Researcher: This site on DNA polymerase V from Acidobacteriaceae mixes greasy side chains with charges and exposed backbone. How can an antibody Fv cover the first while giving the polar groups partners?

The target sequence: METPLDLTEFLIENKAATFLMRVEGDSMKDAGIHDGDLLVVDRSAKPVNGSVVVVAVNGEYTVKRLRRGPDCVWLDPANPRYQPLRVSVGEDLHVFGVVKHAIHTMR

The starting Fv: VH: QVQLQQPGAELVQPGTSVRLSCKASGYSFISSSYHWVKQRPGQGLEWIGEILSLIVLANYNEKFKTKATLTVDKSSSTAYMQLSSLTSEDSAVYYCTRISLVLFAFLYWGQGTLVTVSA VL: DIQMTQSPASLSASVGETVTITCRASGNNDYYLAWYQQKQGKSPQLLVYNGEDLADGVPSRFSGSESGTQYSLKINSLQPEDFGSYYCQHGTTSSATFGSGTKLELK

Folding the sequences together gives this model.
Amino acid sequence: METPLDLTEFLIENKAATFLMRVEGDSMKDAGIHDGDLLVVDRSAKPVNGSVVVVAVNGEYTVKRLRRGPDCVWLDPANPRYQPLRVSVGEDLHVFGVVKHAIHTMR
Amino acid sequence: QVQLQQPGAELVQPGTSVRLSCKASGYSFISSSYHWVKQRPGQGLEWIGEILSLIVLANYNEKFKTKATLTVDKSSSTAYMQLSSLTSEDSAVYYCTRISLVLFAFLYWGQGTLVTVSA
Amino acid sequence: DIQMTQSPASLSASVGETVTITCRASGNNDYYLAWYQQKQGKSPQLLVYNGEDLADGVPSRFSGSESGTQYSLKINSLQPEDFGSYYCQHGTTSSATFGSGTKLELK
Repeated sequence: METPLDLTEFLIENKAATFLMRVEGDSMKDAGIHDGDLLVVDRSAKPVNGSVVVVAVNGEYTVKRLRRGPDCVWLDPANPRYQPLRVSVGEDLHVFGVVKHAIHTMR
Repeated sequence: QVQLQQPGAELVQPGTSVRLSCKASGYSFISSSYHWVKQRPGQGLEWIGEILSLIVLANYNEKFKTKATLTVDKSSSTAYMQLSSLTSEDSAVYYCTRISLVLFAFLYWGQGTLVTVSA
Repeated sequence: DIQMTQSPASLSASVGETVTITCRASGNNDYYLAWYQQKQGKSPQLLVYNGEDLADGVPSRFSGSESGTQYSLKINSLQPEDFGSYYCQHGTTSSATFGSGTKLELK
């Protein structure tokens, strides 16, 4: 039998840059991120193609998958009911951080 | 396109405080993050910190934690930096700038405010 | 805390020469790297992002490259408008560190 895990050490790589954020909505349900989940978000992690990121869109933070194009970035939902958002080079876009974990609370 | 407007100069007394402004204009539907950079005459660039306007969260370079205070007025798209306990070491040009996700680099720069702490 | 060592501090060159400026990061490099040009009395201007990609409007005589923790900016066939100061910059979504700068002066 293994020793109990320290959840902080297991989930959090950089404590000073890590935030917990609550999910509202279902735009990422096909990525396993559900309404009410707790996201572990690392602001020091490098967003790369395929990263799940928290981004500011229309004055609100939202969760999307980042897809890099040759002259733009796509912010893809993981739910067919929602549409991708294209962000061009000249647009001002803010990535809050990279989602490392989603914690789903069982009822 | 985003433009960042800063006043050109501030002449201030030692031991006092000054508040510098950075007003964003143009299309800016996503980002609410402002960064500040210091440049002393003939010297290089130093990052001071950032403020996220959506949650009013500031992150500072440790060197500037007690010197600078970052705030934001979301309704006017204006970021502020207060510099306290001014000395001659604070005489510099102070730039505001914003990062681009596509580039992950500082694409938009204000013209800078020259702060002169009286001689 | 990552430090950037930029060299040389100053460089004299003639129009038509090719010059190279380097930066070295002090640790593992999971940061984004950019290069900026600053002409006297002006704001910095982005030249290179993501280590090697040119910003819009930057002439092709500029190129960036990366090897491990070392980054280079190369300027082929210098033009009169290329004289000024150059800075490298590492950063994440929540932090930035500039190199000490290189003054490029007409010989």

Modeller: All structures and binding outcomes here are computed, not measured. H: and L: mark the binder's heavy and light chains, each numbered sequentially; unprefixed residues are the target's. Initially, H:Glu50 pairs with Arg43 and H:Arg98 with Asp92, amid mostly hydrophobic contacts. Each step mutates the best design so far, the template.

Researcher: Does H:Leu54Trp/H:Leu101Val/H:Leu103Phe make the binder less sticky?

Modeller: No, it is predicted to be about equally sticky, so the template stays. In CDR-H2, H:Trp54 adds contact with Ala56. In CDR-H3, the shorter H:Val101 loses Val95, while H:Phe103 still covers Val89. Gains and losses may cancel.

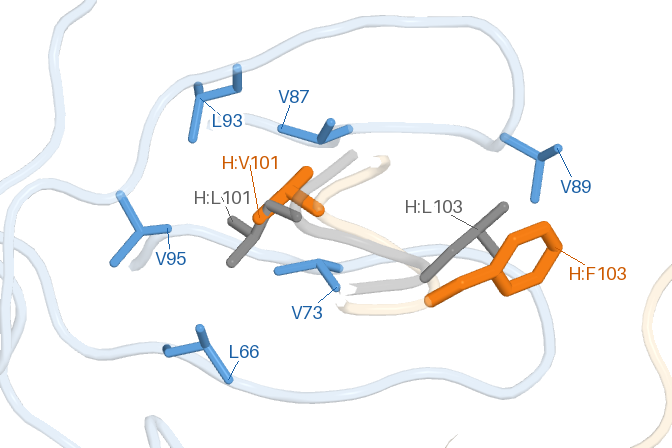
H:Leu101Val/H:Leu103Phe near Val89, Leu93 and Val95, with old side chains gray, new ones orange and target residues blue. Here and below, any dashes link polar atoms that lie close in one sampled model; only those that persist from model to model count as bonds in the text.

Researcher: Is H:Leu52Ala/H:Leu54Phe/H:Leu107Asp an upgrade?

Modeller: No, a large predicted downgrade, with no reliable bound arrangement. H:Leu52 normally nestles against Arg43, His94 and Phe96. Alanine might leave a cavity there, though the other mutations could also be responsible.

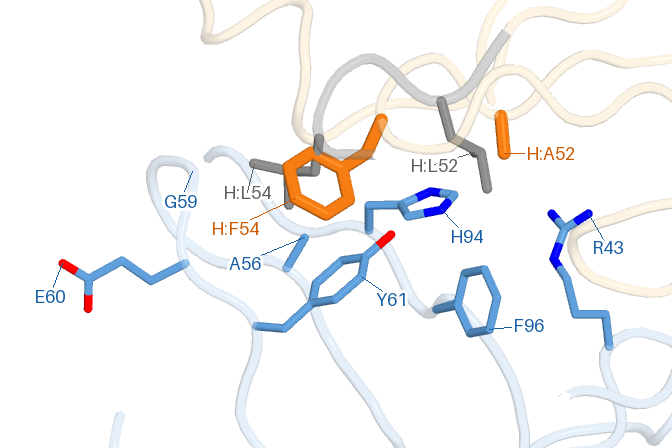
H:Leu52Ala/H:Leu54Phe near Arg43, Tyr61, His94 and Phe96.

Researcher: Does H:Phe104Asn/L:Ser94Tyr weaken or strengthen the grip?

Modeller: It strengthens the predicted grip and becomes the template. H:Asn104 trades packing on Pro47 and Arg68 for a hydrogen bond to Arg68. In CDR-L3, L:Tyr94 spreads across Ala17, Arg43 and Ser44, where serine reached only Arg43. Either could help.

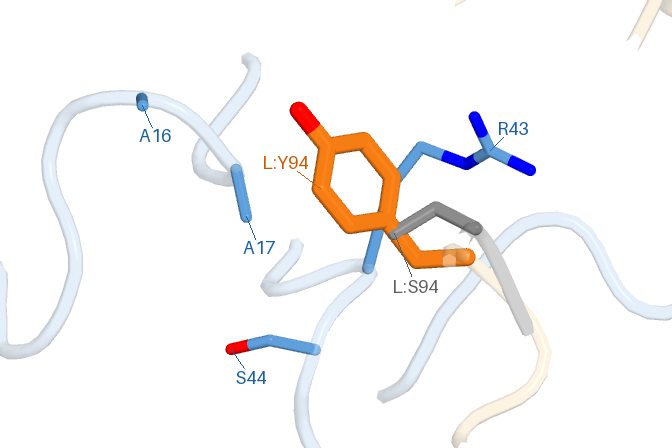
L:Ser94Tyr beside Ala17, Arg43 and Ser44.

Researcher: Can I order H:Leu52Tyr/H:Ile99Asp without losing binding?

Modeller: No, predicted binding drops sharply, and the complex cannot be placed with confidence. Tyrosine may crowd the space H:Leu52 fills, and H:Asp99 could repel nearby Asp92.

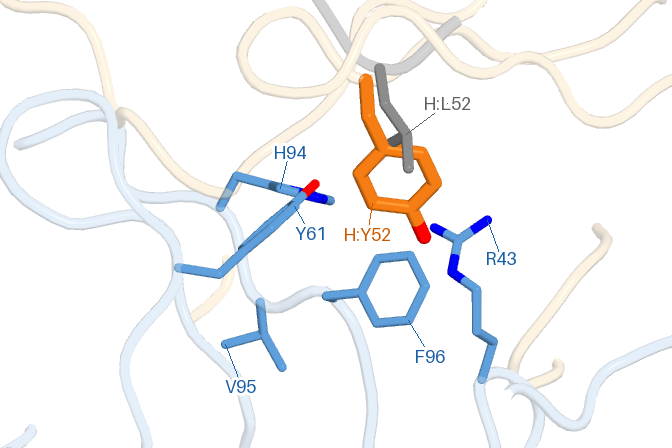
H:Leu52Tyr laid onto the template's pose, near Arg43, His94 and Phe96.

Researcher: Suppose H:Leu52Ile/H:Asn104Arg goes in. What happens?

Modeller: Binding is expected to weaken. H:Ile52 keeps leucine's partners, but H:Arg104 rests on Pro47 and loses the hydrogen bond to Arg68. Placing another positive charge near that arginine is plausibly unfavorable.

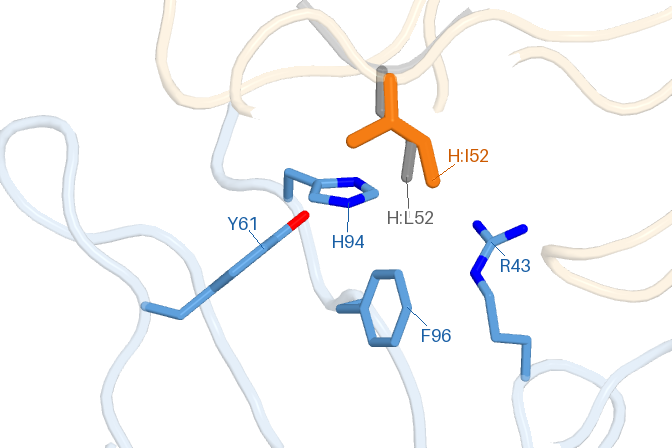
H:Leu52Ile near Arg43, His94 and Phe96.

Researcher: Is the binder less sticky with H:Ser32Phe/H:Ser33Gly/L:Tyr31Asn?

Modeller: No, predicted stickiness is about equal, and the template stays. In CDR-H1, H:Phe32 and H:Gly33 merely graze His94, which H:Ser33 had packed against. Closer contact between L:Asn31 and Lys46 may compensate.

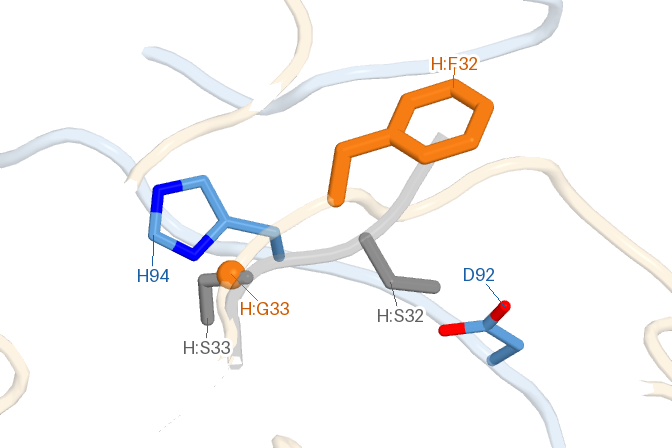
H:Ser32Phe/H:Ser33Gly near Asp92 and His94.

Researcher: Is H:Ser31Asn/L:Tyr32Glu/L:Thr92Tyr an upgrade on the template?

Modeller: Yes, a predicted upgrade, and all three carry forward. Where serine made only glancing contact, H:Asn31 packs against Ala56, Val57 and Leu93. Its amide hydrogen-bonds to the Gly59 backbone, and its main chain bonds to His94. Neighboring H:Ser32 gains hydrogen bonds too. L:Tyr92 reaches Pro47, while L:Glu32 stays against Lys46. The new network looks important, though its contribution is not isolated.

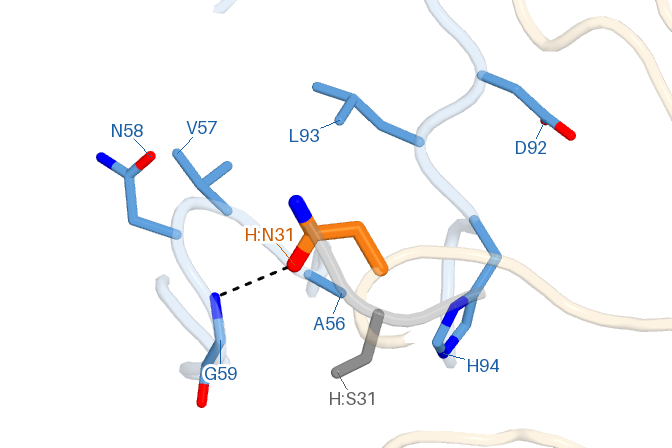
H:Ser31Asn among Ala56, Val57, Gly59, Leu93 and His94.

Researcher: Does H:Asn31Tyr/H:Asn59Gly loosen or tighten the grip?

Modeller: It loosens the modelled grip. H:Tyr31 still bonds to Gly59 but leaves Ala56, Val57 and Leu93, and H:Ser32 loses its bonds to Asp92 and His94. The ring probably fits poorly. H:Gly59 gives up only a faint Arg43 contact.

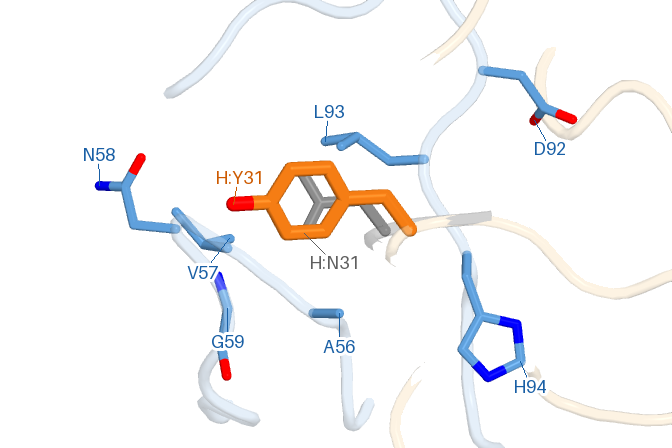
H:Asn31Tyr near Ala56, Val57, Asn58 and Gly59.

Researcher: Could I order H:Ile99Phe/L:Glu32Tyr without worrying about binding?

Modeller: Yes, predicted binding improves, making this the template. The restored L:Tyr32 in CDR-L1 covers Pro47 as well as Lys46 and hydrogen-bonds to the Pro47 backbone. Aromatic rings pack well on proline, which may explain the gain. H:Phe99, like isoleucine, only brushes Asp92, although an indirect effect is possible.

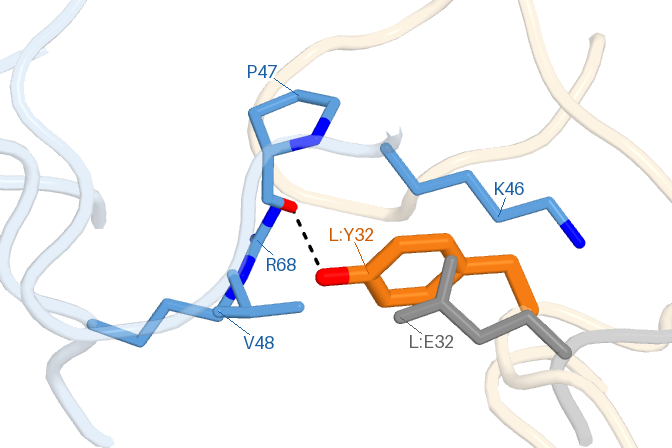
L:Glu32Tyr beside Lys46 and Pro47.

Researcher: What would H:Leu54Tyr/L:Tyr32Gln do?

Modeller: It would greatly weaken predicted binding. L:Gln32 bonds to Lys46 through its backbone but abandons Pro47. H:Tyr54 gains a hydrogen bond to the Gly59 backbone and loses contact with Glu60. Either change could be costly.

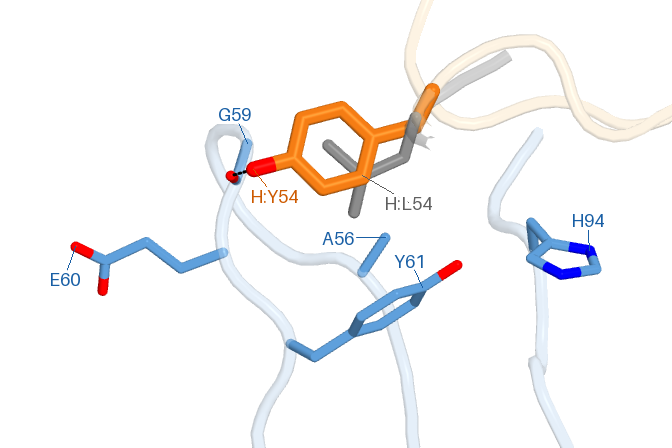
H:Leu54Tyr near Gly59, Glu60 and Tyr61.

Researcher: Does H:Leu54Tyr/L:Asp53Tyr reduce stickiness?

Modeller: Yes, the model makes it far less sticky. L:53 has no lasting target contact with either side chain, so suspicion falls on H:Tyr54. It bonds to Gly59 again, while H:Asn31 and H:Ser32 each lose a hydrogen bond. Tryptophan was tolerated on the starting design, so bulk alone is an unlikely explanation; the hydroxyl may disturb the newer network.

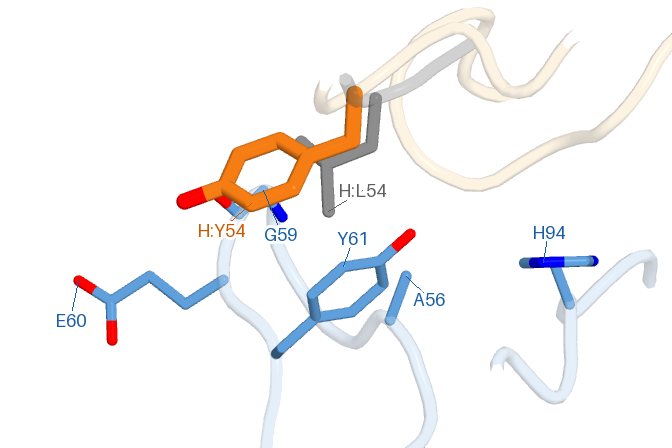
H:Leu54Tyr near Ala56, Gly59, Tyr61 and His94.

Researcher: Would H:Leu101Ile/L:Tyr32Gln/L:Gly91Gln be an upgrade?

Modeller: No, a predicted downgrade. H:Ile101 keeps Val95 but loses Val73, and L:Gln32 again leaves Pro47. L:Gln91 finds no partner. Reduced packing in both chains may be the cost.

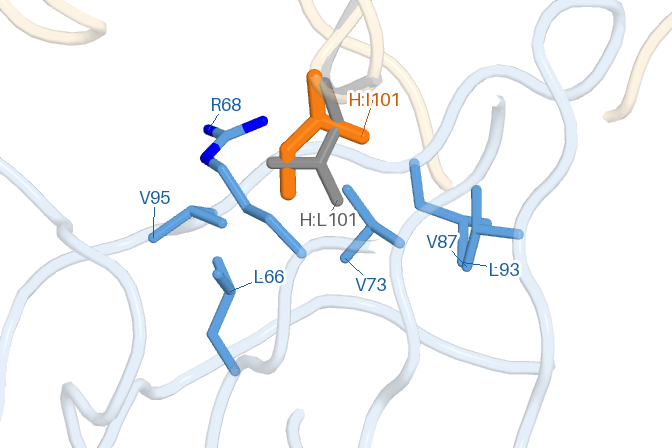
H:Leu101Ile near Arg68, Val73 and Val95.

Researcher: Which way does H:Asn31Leu/L:Tyr94Thr move the grip?

Modeller: The computed grip weakens. H:Leu31 preserves the packing, but its hydrocarbon side chain cannot make asparagine's hydrogen bonds to the Asn58 and Gly59 backbone. L:Thr94 keeps Arg43 while losing Ala17 and Ser44.

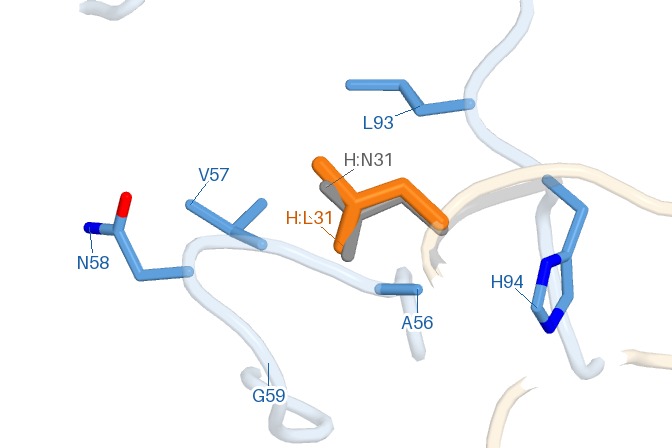
H:Asn31Leu near Ala56, Asn58 and Gly59.

Researcher: Is H:Val102Ile/L:Asp30Gln safe to order?

Modeller: No, binding is expected to fall steeply. H:Ile102 adds Val73 to valine's contacts with Cys72, Val87, Ser88 and Val89, but loses its backbone bond to Arg68, and H:Leu103 leaves Val89. The extra carbon may displace the loop. L:30 remains marginal to Lys46, though it loses a complementary charge.

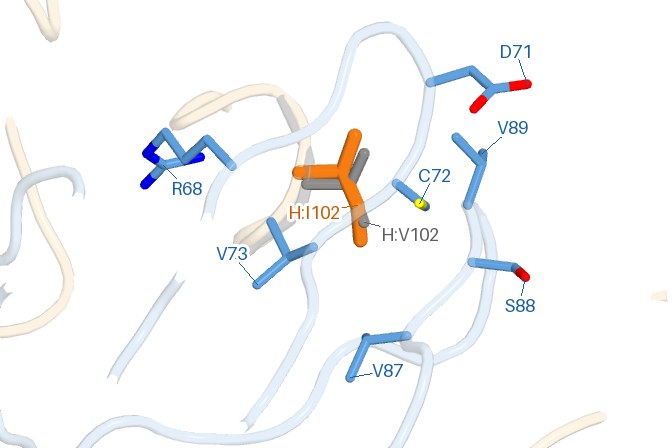
H:Val102Ile near Arg68, Val73, Val87 and Val89.

Researcher: Suppose we introduce H:Phe99Tyr/H:Leu101Glu?

Modeller: Predicted binding would be much weaker. H:Glu101 gains a bond to the Val95 backbone but loses Val73 and puts a charge beside Leu93 and Val95, where shedding water is probably expensive. H:Tyr99 loses even the faint Asp92 contact.

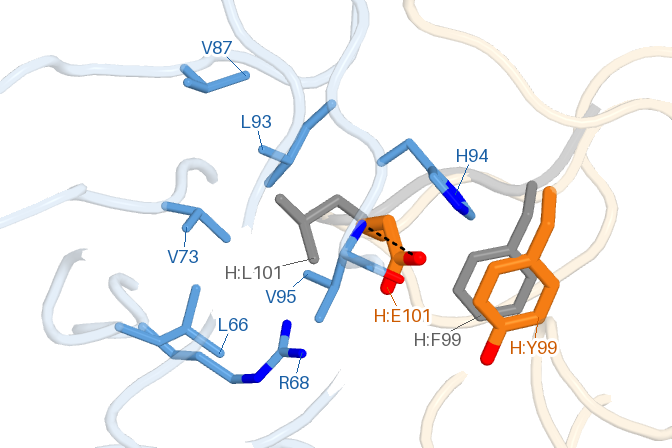
H:Phe99Tyr/H:Leu101Glu near Val73, Leu93 and Val95.

Researcher: Does H:Leu101Phe/L:Asp30Gly leave the binder less sticky?

Modeller: Yes, far less in the predictions. H:Phe101 reaches more residues, including Pro47 and Leu66, yet loses Val73, while H:Asn31 loses its Asn58 bond and Leu93 contact. The ring may shift the interface. L:Gly30 gains a backbone bond to Lys46 but removes a negative charge nearby.

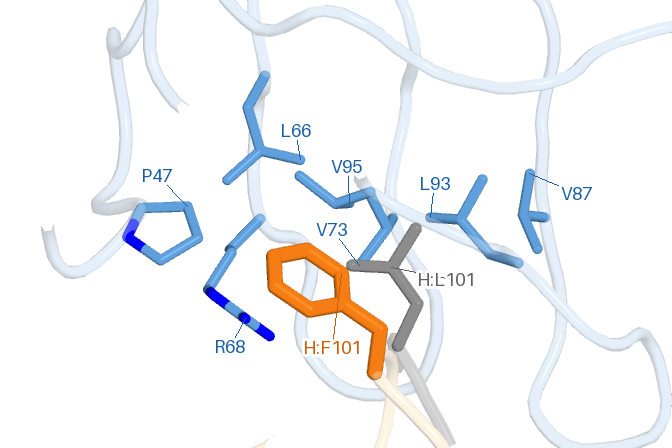
H:Leu101Phe near Pro47, Leu66, Val73 and Val95.

Researcher: Is H:Asn31Asp/H:Leu101Ile/L:Tyr94Ser an improvement?

Modeller: No, a large predicted downgrade. H:Asp31 keeps bonds to Asn58 and Gly59 but loses Leu93 and one His94 bond; its charge may suit this partly greasy spot poorly. H:Ile101 again loses Val73, and L:Ser94 scarcely reaches the target.

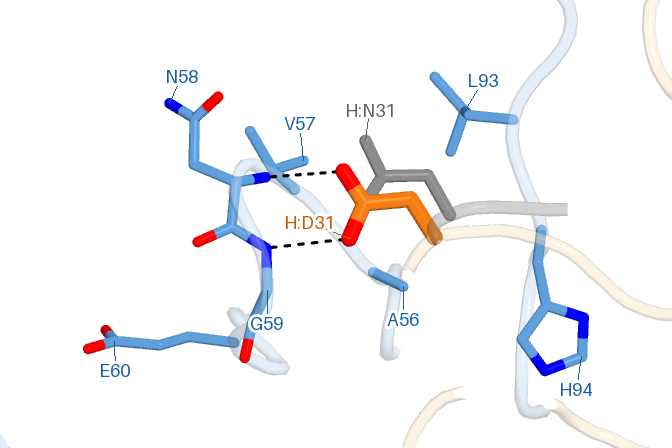
H:Asn31Asp near Asn58, Gly59, Leu93 and His94.

Researcher: Does H:Asn31Tyr/H:Asn59Trp/L:Tyr32Gln weaken or strengthen the grip?

Modeller: It weakens the predicted grip greatly. H:Trp59 gains packing on Phe19 and Arg43, apparently too little to compensate as H:Tyr31 leaves Ala56, Val57 and Leu93, H:Ser32 loses its bonds, and L:Gln32 gives up Pro47.

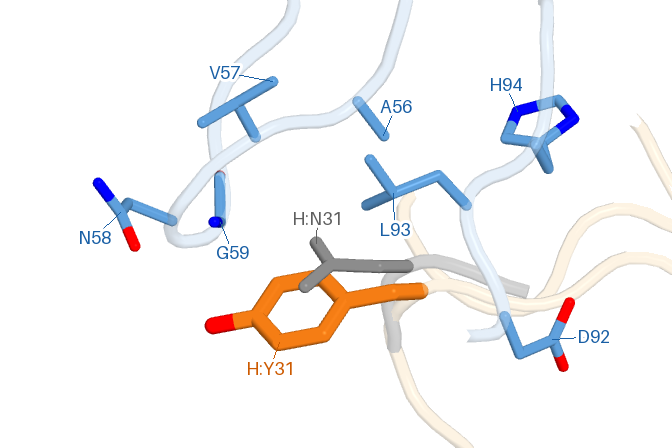
H:Asn31Tyr near Ala56, Val57, Gly59 and Leu93.

Researcher: Which design comes out best?

Modeller: The template from step nine, which has a confidently modelled interface and is predicted to bind far better than the start. It carries H:Ser31Asn/H:Ile99Phe/H:Phe104Asn/L:Thr92Tyr/L:Ser94Tyr.

Its sequence: VH: QVQLQQPGAELVQPGTSVRLSCKASGYSFINSSYHWVKQRPGQGLEWIGEILSLIVLANYNEKFKTKATLTVDKSSSTAYMQLSSLTSEDSAVYYCTRFSLVLNAFLYWGQGTLVTVSA VL: DIQMTQSPASLSASVGETVTITCRASGNNDYYLAWYQQKQGKSPQLLVYNGEDLADGVPSRFSGSESGTQYSLKINSLQPEDFGSYYCQHGYTYSATFGSGTKLELK

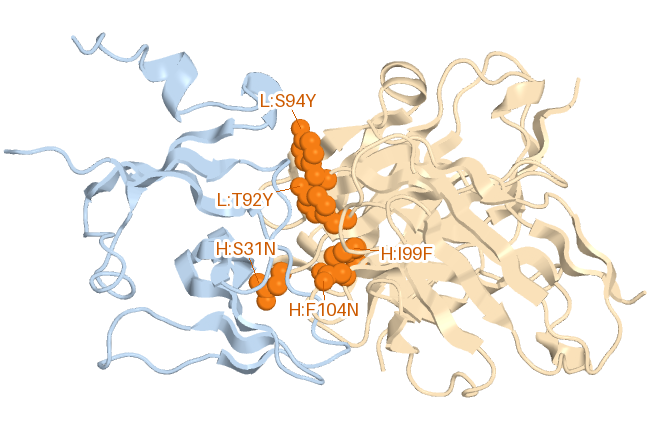
The final complex, with the target pale blue, the binder pale orange and side chains differing from the start as orange spheres.

Researcher: What does this target want from a binder?

Modeller: The predictions favor a compact, neutral amide at H:31 for the Asn58 and Gly59 backbone, and asparagine at H:104 for Arg68. They favor moderately sized aliphatic residues on the hydrophobic patches: leucine at H:52, H:54 and H:101, and valine at H:102. Tyrosines at L:32, L:92 and L:94 cover the loop from Arg43 to Pro47, while H:Glu50 and H:Arg98 retain their salt bridges.

They disfavor tyrosine at H:31 or H:54, a charge or ring at H:101, arginine at H:104, and trimming the tyrosines at L:32 or L:94. Because the mutations come in groups, these preferences are inferences. Extra contacts repeatedly fail to improve predicted binding when existing hydrogen bonds or packing are lost.